# Side-chain changes in a minibinder for a Rhodococcus ABC transporter subunit

The target is the ATP-binding component of a putative ABC transport protein from an unclassified Rhodococcus.

Target sequence: MLIARALMPEPKLLLLDEPSTGLDLAAREQLLTALDQVRRENPRLASVLVTHHIEEIPASTTHAILIRRGQVLAQGPIGEVLTSVRISECFEHGIEISAHHGRWAARALASV

Starting binder, the initial template: QSLAARIMDVFERVLREAPDRDSESLRRLVADRLLAILADEDEEDGERFAEAFADIVVDLRSSIGPILTYFPDDDDQ

Here is the predicted structure of the unmutated complex.
Amino acid sequence: MLIARALMPEPKLLLLDEPSTGLDLAAREQLLTALDQVRRENPRLASVLVTHHIEEIPASTTHAILIRRGQVLAQGPIGEVLTSVRISECFEHGIEISAHHGRWAARALASV
Amino acid sequence: QSLAARIMDVFERVLREAPDRDSESLRRLVADRLLAILADEDEEDGERFAEAFADIVVDLRSSIGPILTYFPDDDDQ
């Protein structure tokens, strides 16, 4: 796990590699809230977060890249990139996604 | 073009253009390209970020379903 300390004066880049792995629900939500606050307080900060779980995407996130087996499936503004079709291709399973106030949820589709 | 976008362009292009590189060669290629982008940063900080990104790129080749998300820096003055 890589949690960069973007606490340098005037930080320019924050890189987080699966930062909520192993956290319970409350701890995960506290981390995501803290990340949203850091992004609000530092509008010039570029930040990258890597996750395998759509529910762990912070609400402040604006862009996404979907990767499958080392290949880019899609890139761009997060509302254009995160679609049920693309997520289903990415995870190799029928998945429906939804968004509420910038947060994302996913559920597997029944086969019929 | 913002710093975040330039970094992610390197990431995307390396994955599309060099899919067959071994892990050590891929790490070095990514790190070298990122260091060129980060030349204006403190040398130690730029090296630390470039190495961390390169490690992530190597790890992503064996992954199913990773999602990279980012917040491009504000270009307002």
């Amino acid at each position: 796990m890589l949690i960069a300390r973007a606490l340098m004066p005037e930080p320019k880049l924050l890189l987080l590699d699966e930062p909520s792995t192993g956290l319970d629900l409350a701890a995960r939500e506290q981390l995501l809230t803290a990340l949203d606050q850091v992004r609000r307080e530092n509008p010039r900060l570029a930040s990258v977060l890597v996750t395998h779980h759509i529910e762990e995407i912070p609400a402040s996130t604006t862009h996404a890249i979907l990767i499958r087996r080392g290949q880019v499936l899609a890139q761009g503004p997060i509302g254009e990139v995160l679609t049920s079709v693309r997520i289903s291709e990415c995870f190799e399973h029928g998945i429906e996604i939804s968004a509420h106030h910038g947060r994302w949820a996913a559920r597997a589709l029944a086969s019929v | 073009q913002s710093l975040a976008a330039r970094i992610m362009d390197v990431f995307e292009r390396v994955l599309r253009e060099a899919p067959d590189r071994d892990s050590e060669s891929l790490r070095r290629l990514v790190a070298d390209r990122l260091l060129a982008i980060l030349a204006d940063e403190d040398e130690e900080d730029g090296e630390r970020f470039a190495e961390a990104f390169a490690d992530i790129v190597v790890d992503l080749r064996s992954s199913i379903g990773p999602i990279l998300t980012y917040f491009p820096d504000d270009d307002d003055q």

All structures and outcomes here are computational predictions, and none has been confirmed by experiment.

## Pro66Ala

Pro66, in the binder's strand, only grazes target Thr51, His52 and Ile65 to Ile67. The change to alanine is expected to enhance affinity greatly, and the variant becomes the template. Ala66 forms a backbone hydrogen bond with target Ile67, and binder Leu60 gains contacts with target Ile67 and Gly70. Proline lacks an amide hydrogen, so replacing it probably lets the binder's strand pair more fully with the target's.

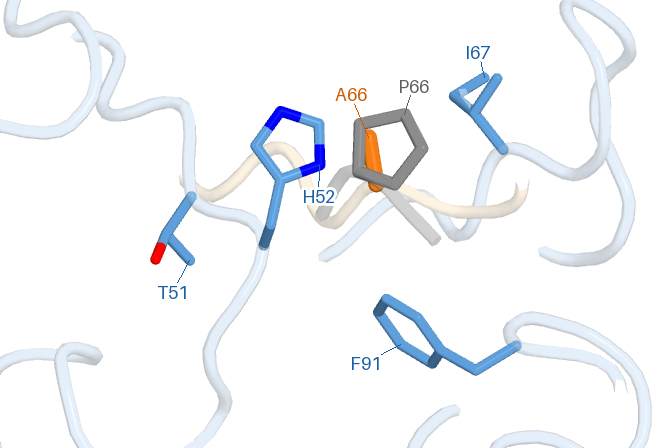
Pro66Ala beside target Thr51, His52, Ile67 and Phe91, with the old side chain gray, the new one orange and target residues blue. Throughout, dashed lines are the polar contacts of just the one model drawn; a bond that most other predictions lack is treated as absent in the text.

## Gly46Phe

Gly46, in the binder's third helix, makes marginal contact with target Leu13. With phenylalanine here, the variant scores below the template and is set aside. The ring rests on target Leu13, but binder Phe49 loses target Leu14. The added bulk may disturb the neighboring packing more than it helps.

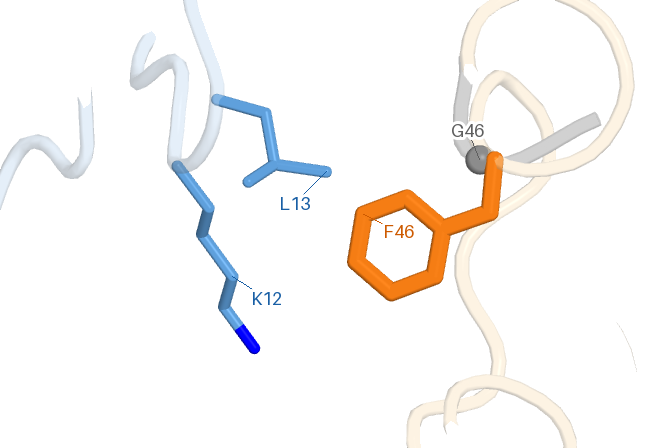
Gly46Phe with target Lys12 and Leu13.

## Asp73Pro

Asp73, in the binder's C-terminal loop, brushes target Pro43 and Arg44. The proline variant comes out ahead in the prediction and is carried forward. Pro73 lies only loosely against target Thr62 and His63. Elsewhere, binder Glu12 gains a hydrogen bond to target Gln75 and binder Phe49 reaches target Val48, while binder Thr69 and Tyr70 give up hydrogen bonds. Proline may stiffen the loop usefully, but these mixed contacts offer no clear explanation.

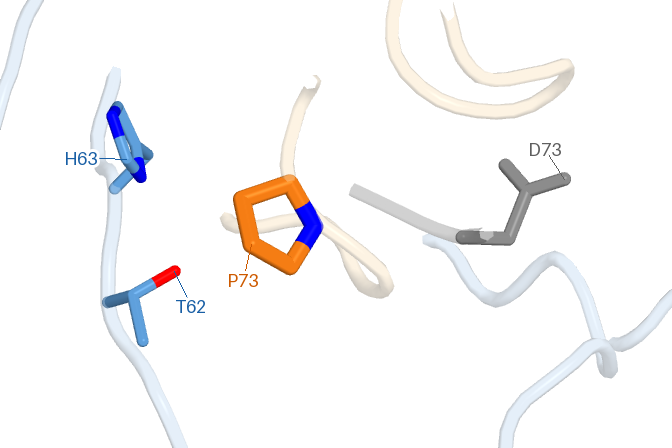
Asp73Pro near target Thr62 and His63, with the old binder laid onto the new pose.

## Phe49Gln

Phe49, in the binder's third helix, covers target Leu13, Leu14, Leu15 and Val48. The glutamine variant is expected to be a much weaker binder, so the template stands. Gln49 touches target Leu13 and hydrogen-bonds to its backbone, but leaves the rest of the patch. A polar amide is probably a poor substitute for a ring that buries this hydrophobic surface.

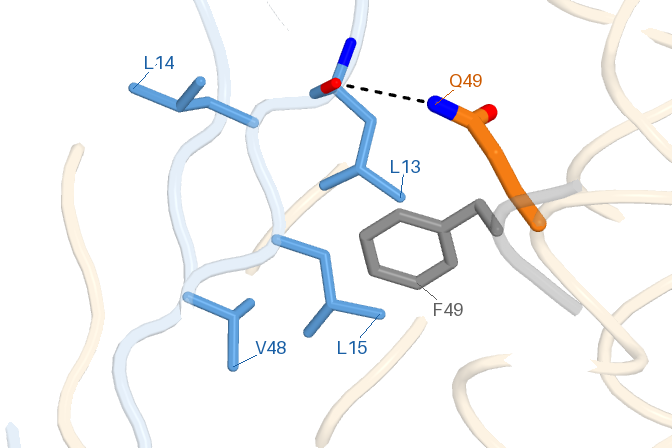
Phe49Gln with target Leu13, Leu14, Leu15 and Val48.

## Phe49Gln, Ile64Pro and Phe71Gln

Phe49Gln is now combined with two changes in the binder's loops. Ile64 lies against target Phe91 and Glu92 and bonds backbone to backbone with target Arg69. Phe71 contacts target Arg39 and Pro43 and has a backbone bond with target Ser47.

The combination scores far below the template and is dropped. Both backbone bonds survive, but Pro64 loses the side-chain contacts, and Gln71 trades target Pro43 for Thr62. Gln49 again uncovers most of the leucine patch. That change alone could account for the result, leaving the effects of the other two unresolved.

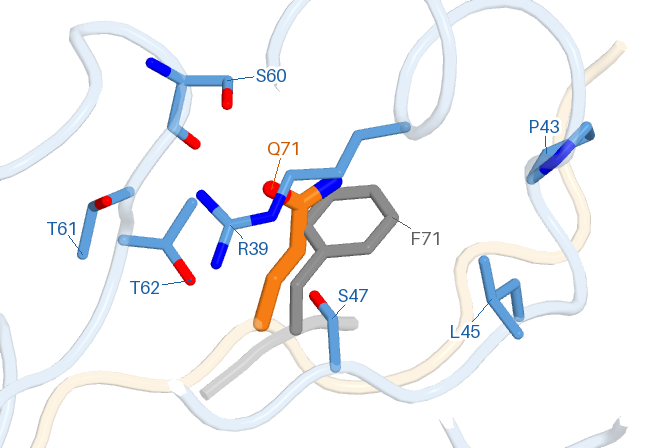
Phe71Gln among target Arg39, Pro43, Ser47 and Thr62.

## Asp59Asn

Asp59, in the binder's third helix, has no lasting contact with the target. Asparagine leaves predicted affinity essentially unchanged and is not adopted. It also stays clear of the target, which probably explains why removing the charge matters little.

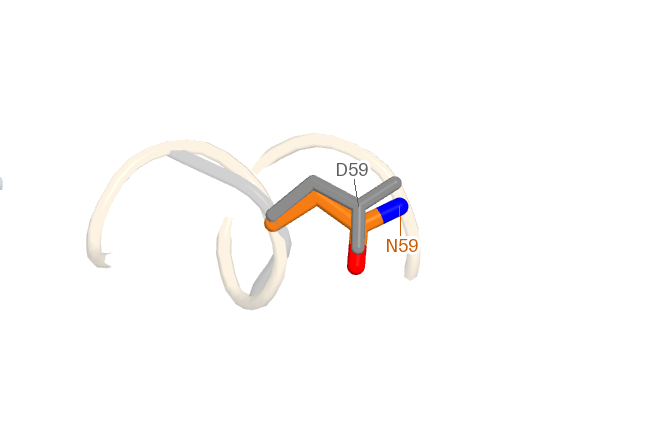
Asp59Asn, with no target residue close enough to be drawn.

## Ile56Tyr

Ile56, on the same binder helix, sits against target Leu15, Asp17 and Val50. The change to tyrosine is expected to reduce affinity and is not kept. Tyr56 retains target Asp17 and Val50 but loses Leu15. The long, flat ring seems to fit this site less well than a compact branched side chain.

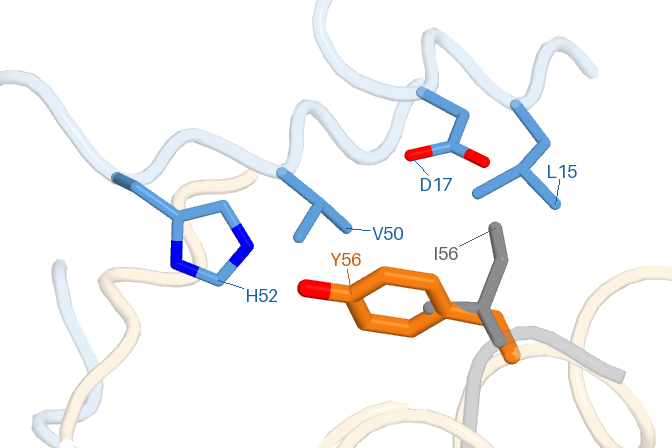
Ile56Tyr with target Leu15, Asp17, Val50 and His52.

## Pro19Asp, Arg61Glu and Thr69Ser

Binder Pro19, in a loop, skims target Gln71, and binder Arg61, in the third helix, skims target Arg69 and Gly70. Thr69, in the binder's strand, pairs with the backbone of target Leu49 and contacts target Ile57, Thr61 and Ala64.

This variant comes out far behind in the prediction, and the template is retained. Asp19 gains a hydrogen bond to target Gln71, and Glu61 remains peripheral. Ser69 keeps the backbone pairing but loses target Ile57 and Ala64, while binder Phe49 loses target Leu14 and Val48. Poorer nonpolar packing is a plausible cause, though no single change can be blamed.

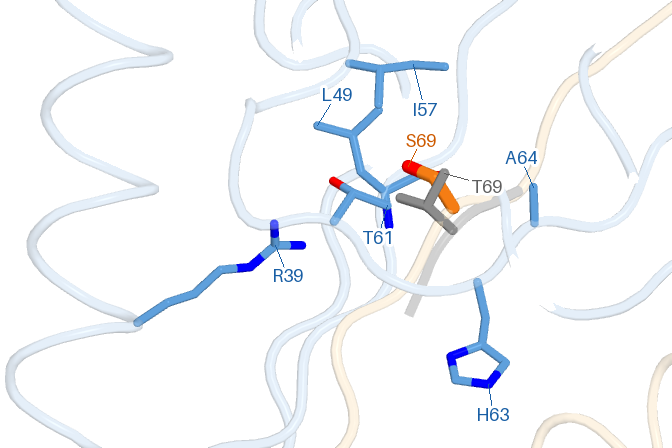
Thr69Ser with target Leu49, Ile57, Thr61 and Ala64.

## Ile64Pro, Thr69Ala and Pro72Ile

These changes lie in and around the binder's strand. Ile64 contacts target Arg69, Phe91 and Glu92, and Thr69 contacts target Leu49, Ile57, Thr61 and Ala64. Pro72 sits loosely near target Pro43, Leu45 and Ala46.

The variant is expected to be a stronger binder, and all three changes enter the template. Pro64 keeps only the backbone bond with target Arg69. Ala69 still pairs with target Leu49 and, unlike serine, stays in touch with target Ile57. Ile72 meets target His63 and hydrogen-bonds through its backbone to target Thr62. Binder Ser63 and Tyr70 gain backbone bonds with target Arg69 and Thr62, respectively, although binder Phe71 loses its bond with target Ser47. Fuller pairing at the ends of the strand may explain the gain, but the credit belongs to the set.

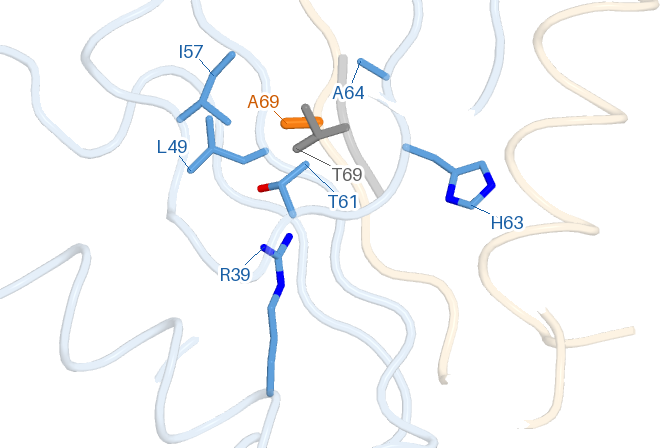
Thr69Ala with target Leu49, Ile57, Thr61 and Ala64.

## Ala4Val, Leu60His and Tyr70Glu

Ala4, in the binder's first helix, touches target Ala46. Binder Leu60 lies on target Ile67 and bonds to the backbone of target Gly70. Tyr70, in the binder's strand, contacts target Val48, His63, Ala64 and Ile65 and has backbone bonds with target Thr62 and His63.

Together the changes are expected to reduce affinity sharply, and none is kept. Val4 shifts to target Leu13 and Val48. His60 abandons its former partners and hydrogen-bonds to target Asp17 and His52. Glu70 keeps the backbone bonds but loses target Val48 and Ala64. Putting polar groups in two hydrophobic sites is probably costly, although their shares cannot be separated.

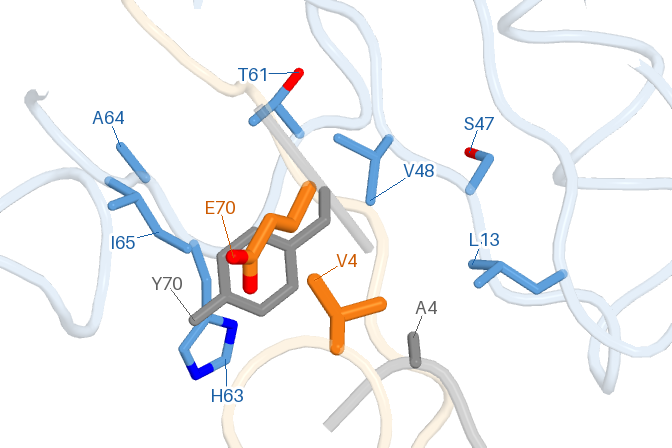
Tyr70Glu and Ala4Val with target Leu13, Val48, His63, Ala64 and Ile65.

## Arg48His, Phe53Trp and Tyr70Glu

In the binder's third helix, Arg48 lies near the like charge of target Arg5, and Phe53 rests on target Leu15. Binder Tyr70 spans target Val48 and His63 to Ile65.

The prediction puts this variant well behind the template, which stays in place. His48 removes the charge pairing with target Arg5, and Trp53 adds contact with target Val48. However, Glu70 again loses target Val48 and Ala64, and the binder's first helix loses target Ala46 and Val48. Tyr70Glu, shared with the previous variant, is the likeliest cause, though it is not isolated.

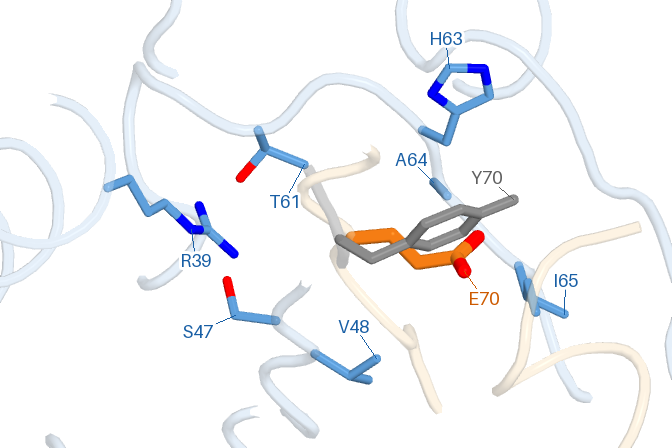
Tyr70Glu with target Val48, His63, Ala64 and Ile65.

## Ala4Thr

Binder Ala4 contacts target Ala46. The threonine variant scores about level with the template and is not carried forward. Thr4 keeps the same partner, suggesting room for a slightly larger side chain but little to gain from it.

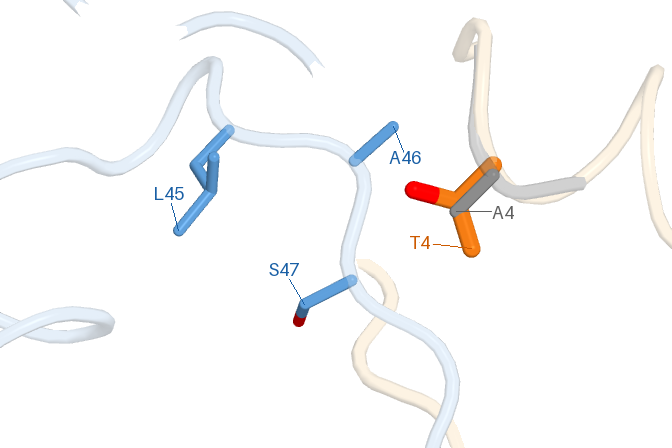
Ala4Thr beside target Leu45, Ala46 and Ser47.

## Phe49Ile, Leu68Ile and Phe71Met

Binder Phe49 covers target Leu13 to Leu15, and binder Phe71 contacts target Arg39 and Thr62. Leu68, in the binder's strand, touches target Val50 and pairs with the backbone of target Ile65.

The variant is expected to be a weaker binder and is set aside. Ile49 contacts target Arg5 and Leu13 but misses Leu14 and Leu15. Ile68 moves from target Val50 toward Ile65 and Ile67, and Met71 exchanges target Thr62 for Pro43. The loss at position 49 resembles that with glutamine, hinting that reach matters as well as hydrophobicity, but the other changes may contribute.

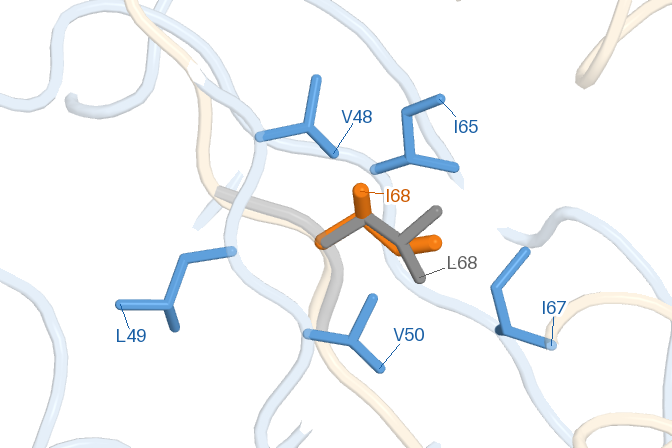
Leu68Ile, as part of the triple change, with target Val48, Val50, Ile65 and Ile67.

## Tyr70Ile

Binder Tyr70, which lies across target Val48, His63, Ala64 and Ile65, is here changed alone. Isoleucine scores far below the template, so tyrosine stays. Ile70 preserves the backbone bonds and most partners but loses target Ala64, and the binder's first helix loses target Ala46 and Val48. Hydrophobicity alone appears insufficient; the broad ring may both fill the site and help seat that helix.

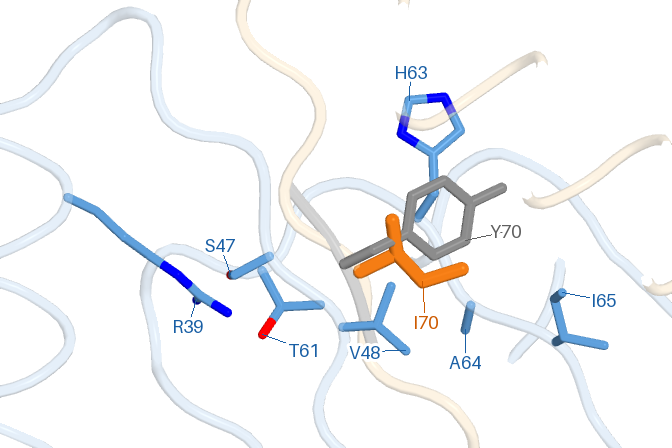
Tyr70Ile with target Val48, His63, Ala64 and Ile65.

## Tyr70Asn

Binder Tyr70, with the same contacts from target Val48 to the Thr62–Ile65 stretch, is next changed to asparagine. A large reduction in affinity is expected, and the template is unchanged. Asn70 keeps the backbone bonds but loses target Ala64 and Ile65, and the first helix again sheds contacts. Charged, aliphatic and neutral polar replacements all lose target Ala64, which points to a preference for the ring's size and shape.

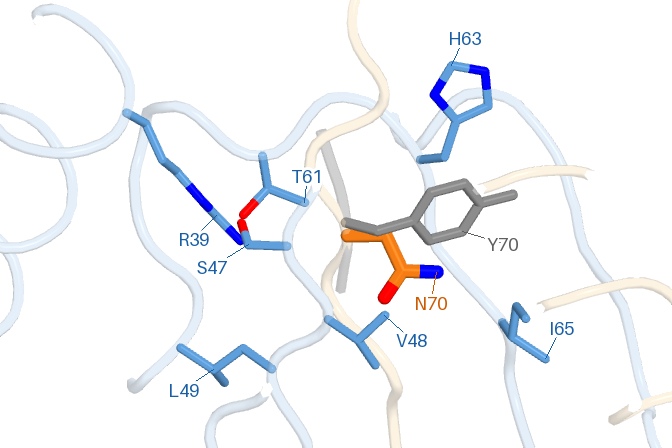
Tyr70Asn with target Val48, His63 and Ile65.

## Leu68Ile

Binder Leu68 touches target Val50 and pairs with target Ile65. Changed alone to isoleucine, it comes out even in the prediction, and leucine is retained. Ile68 keeps both interactions and adds target Ile67, so either isomer seems to fit. The earlier triple variant's deficit therefore more likely stems from Phe49Ile, Phe71Met or both.

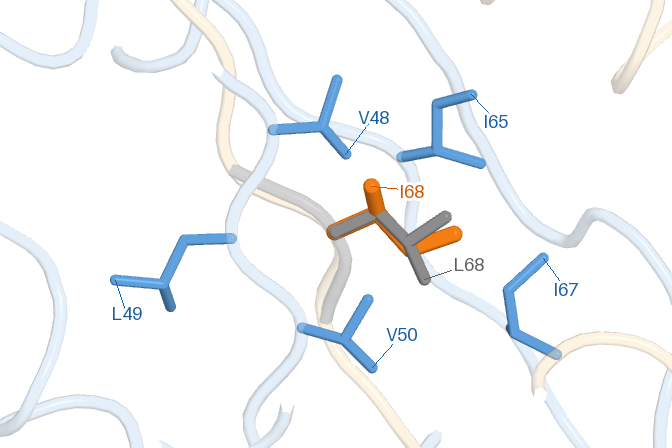
Leu68Ile alone, with target Val48, Val50, Ile65 and Ile67.

## Final design and the target's preferences

The best design carries Ile64Pro, Pro66Ala, Thr69Ala, Pro72Ile and Asp73Pro. It is expected to be a much stronger binder than the starting design, and its interface is predicted with confidence.

Final sequence: QSLAARIMDVFERVLREAPDRDSESLRRLVADRLLAILADEDEEDGERFAEAFADIVVDLRSSPGAILAYFIPDDDQ

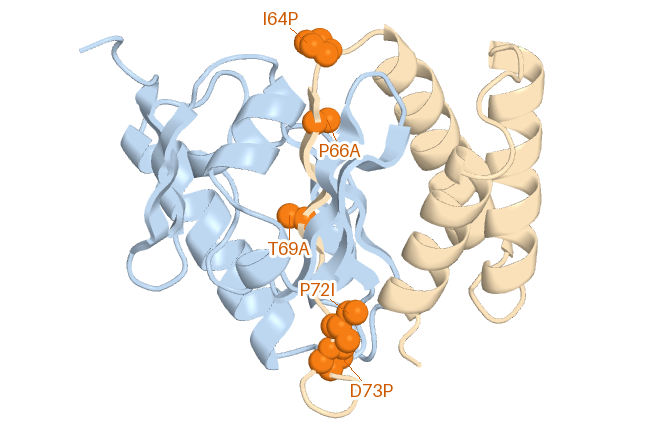
The final complex, with the target pale blue, the binder pale orange and side chains that differ from the start as orange spheres.

The predictions favor a binder strand that pairs with the target on both sides: binder residues 66, 68 and 70 with target Ile67, Ile65 and His63, and binder residues 67 and 69 with target Thr51 and Leu49. Position 66 does better with a free backbone amide, as in alanine, than with proline. Position 68 accepts leucine or isoleucine, and proline is favored at 73. Pro64, Ala69 and Ile72 are supported only as a group.

Among side chains, the predictions favor tyrosine at binder position 70, against target Val48 and His63 to Ile65, and phenylalanine at 49, across target Leu13 to Leu15. Compact isoleucine suits position 56. Binder Met8, Phe11, Phe53, Leu60 and Ile67 add hydrophobic contacts whose individual value is untested, while positions 4 and 59 tolerate modest changes. The predictions argue against giving up the rings at 49 and 70, placing bulky aromatics at 46 or 56, and trading hydrophobic coverage for an extra hydrogen bond.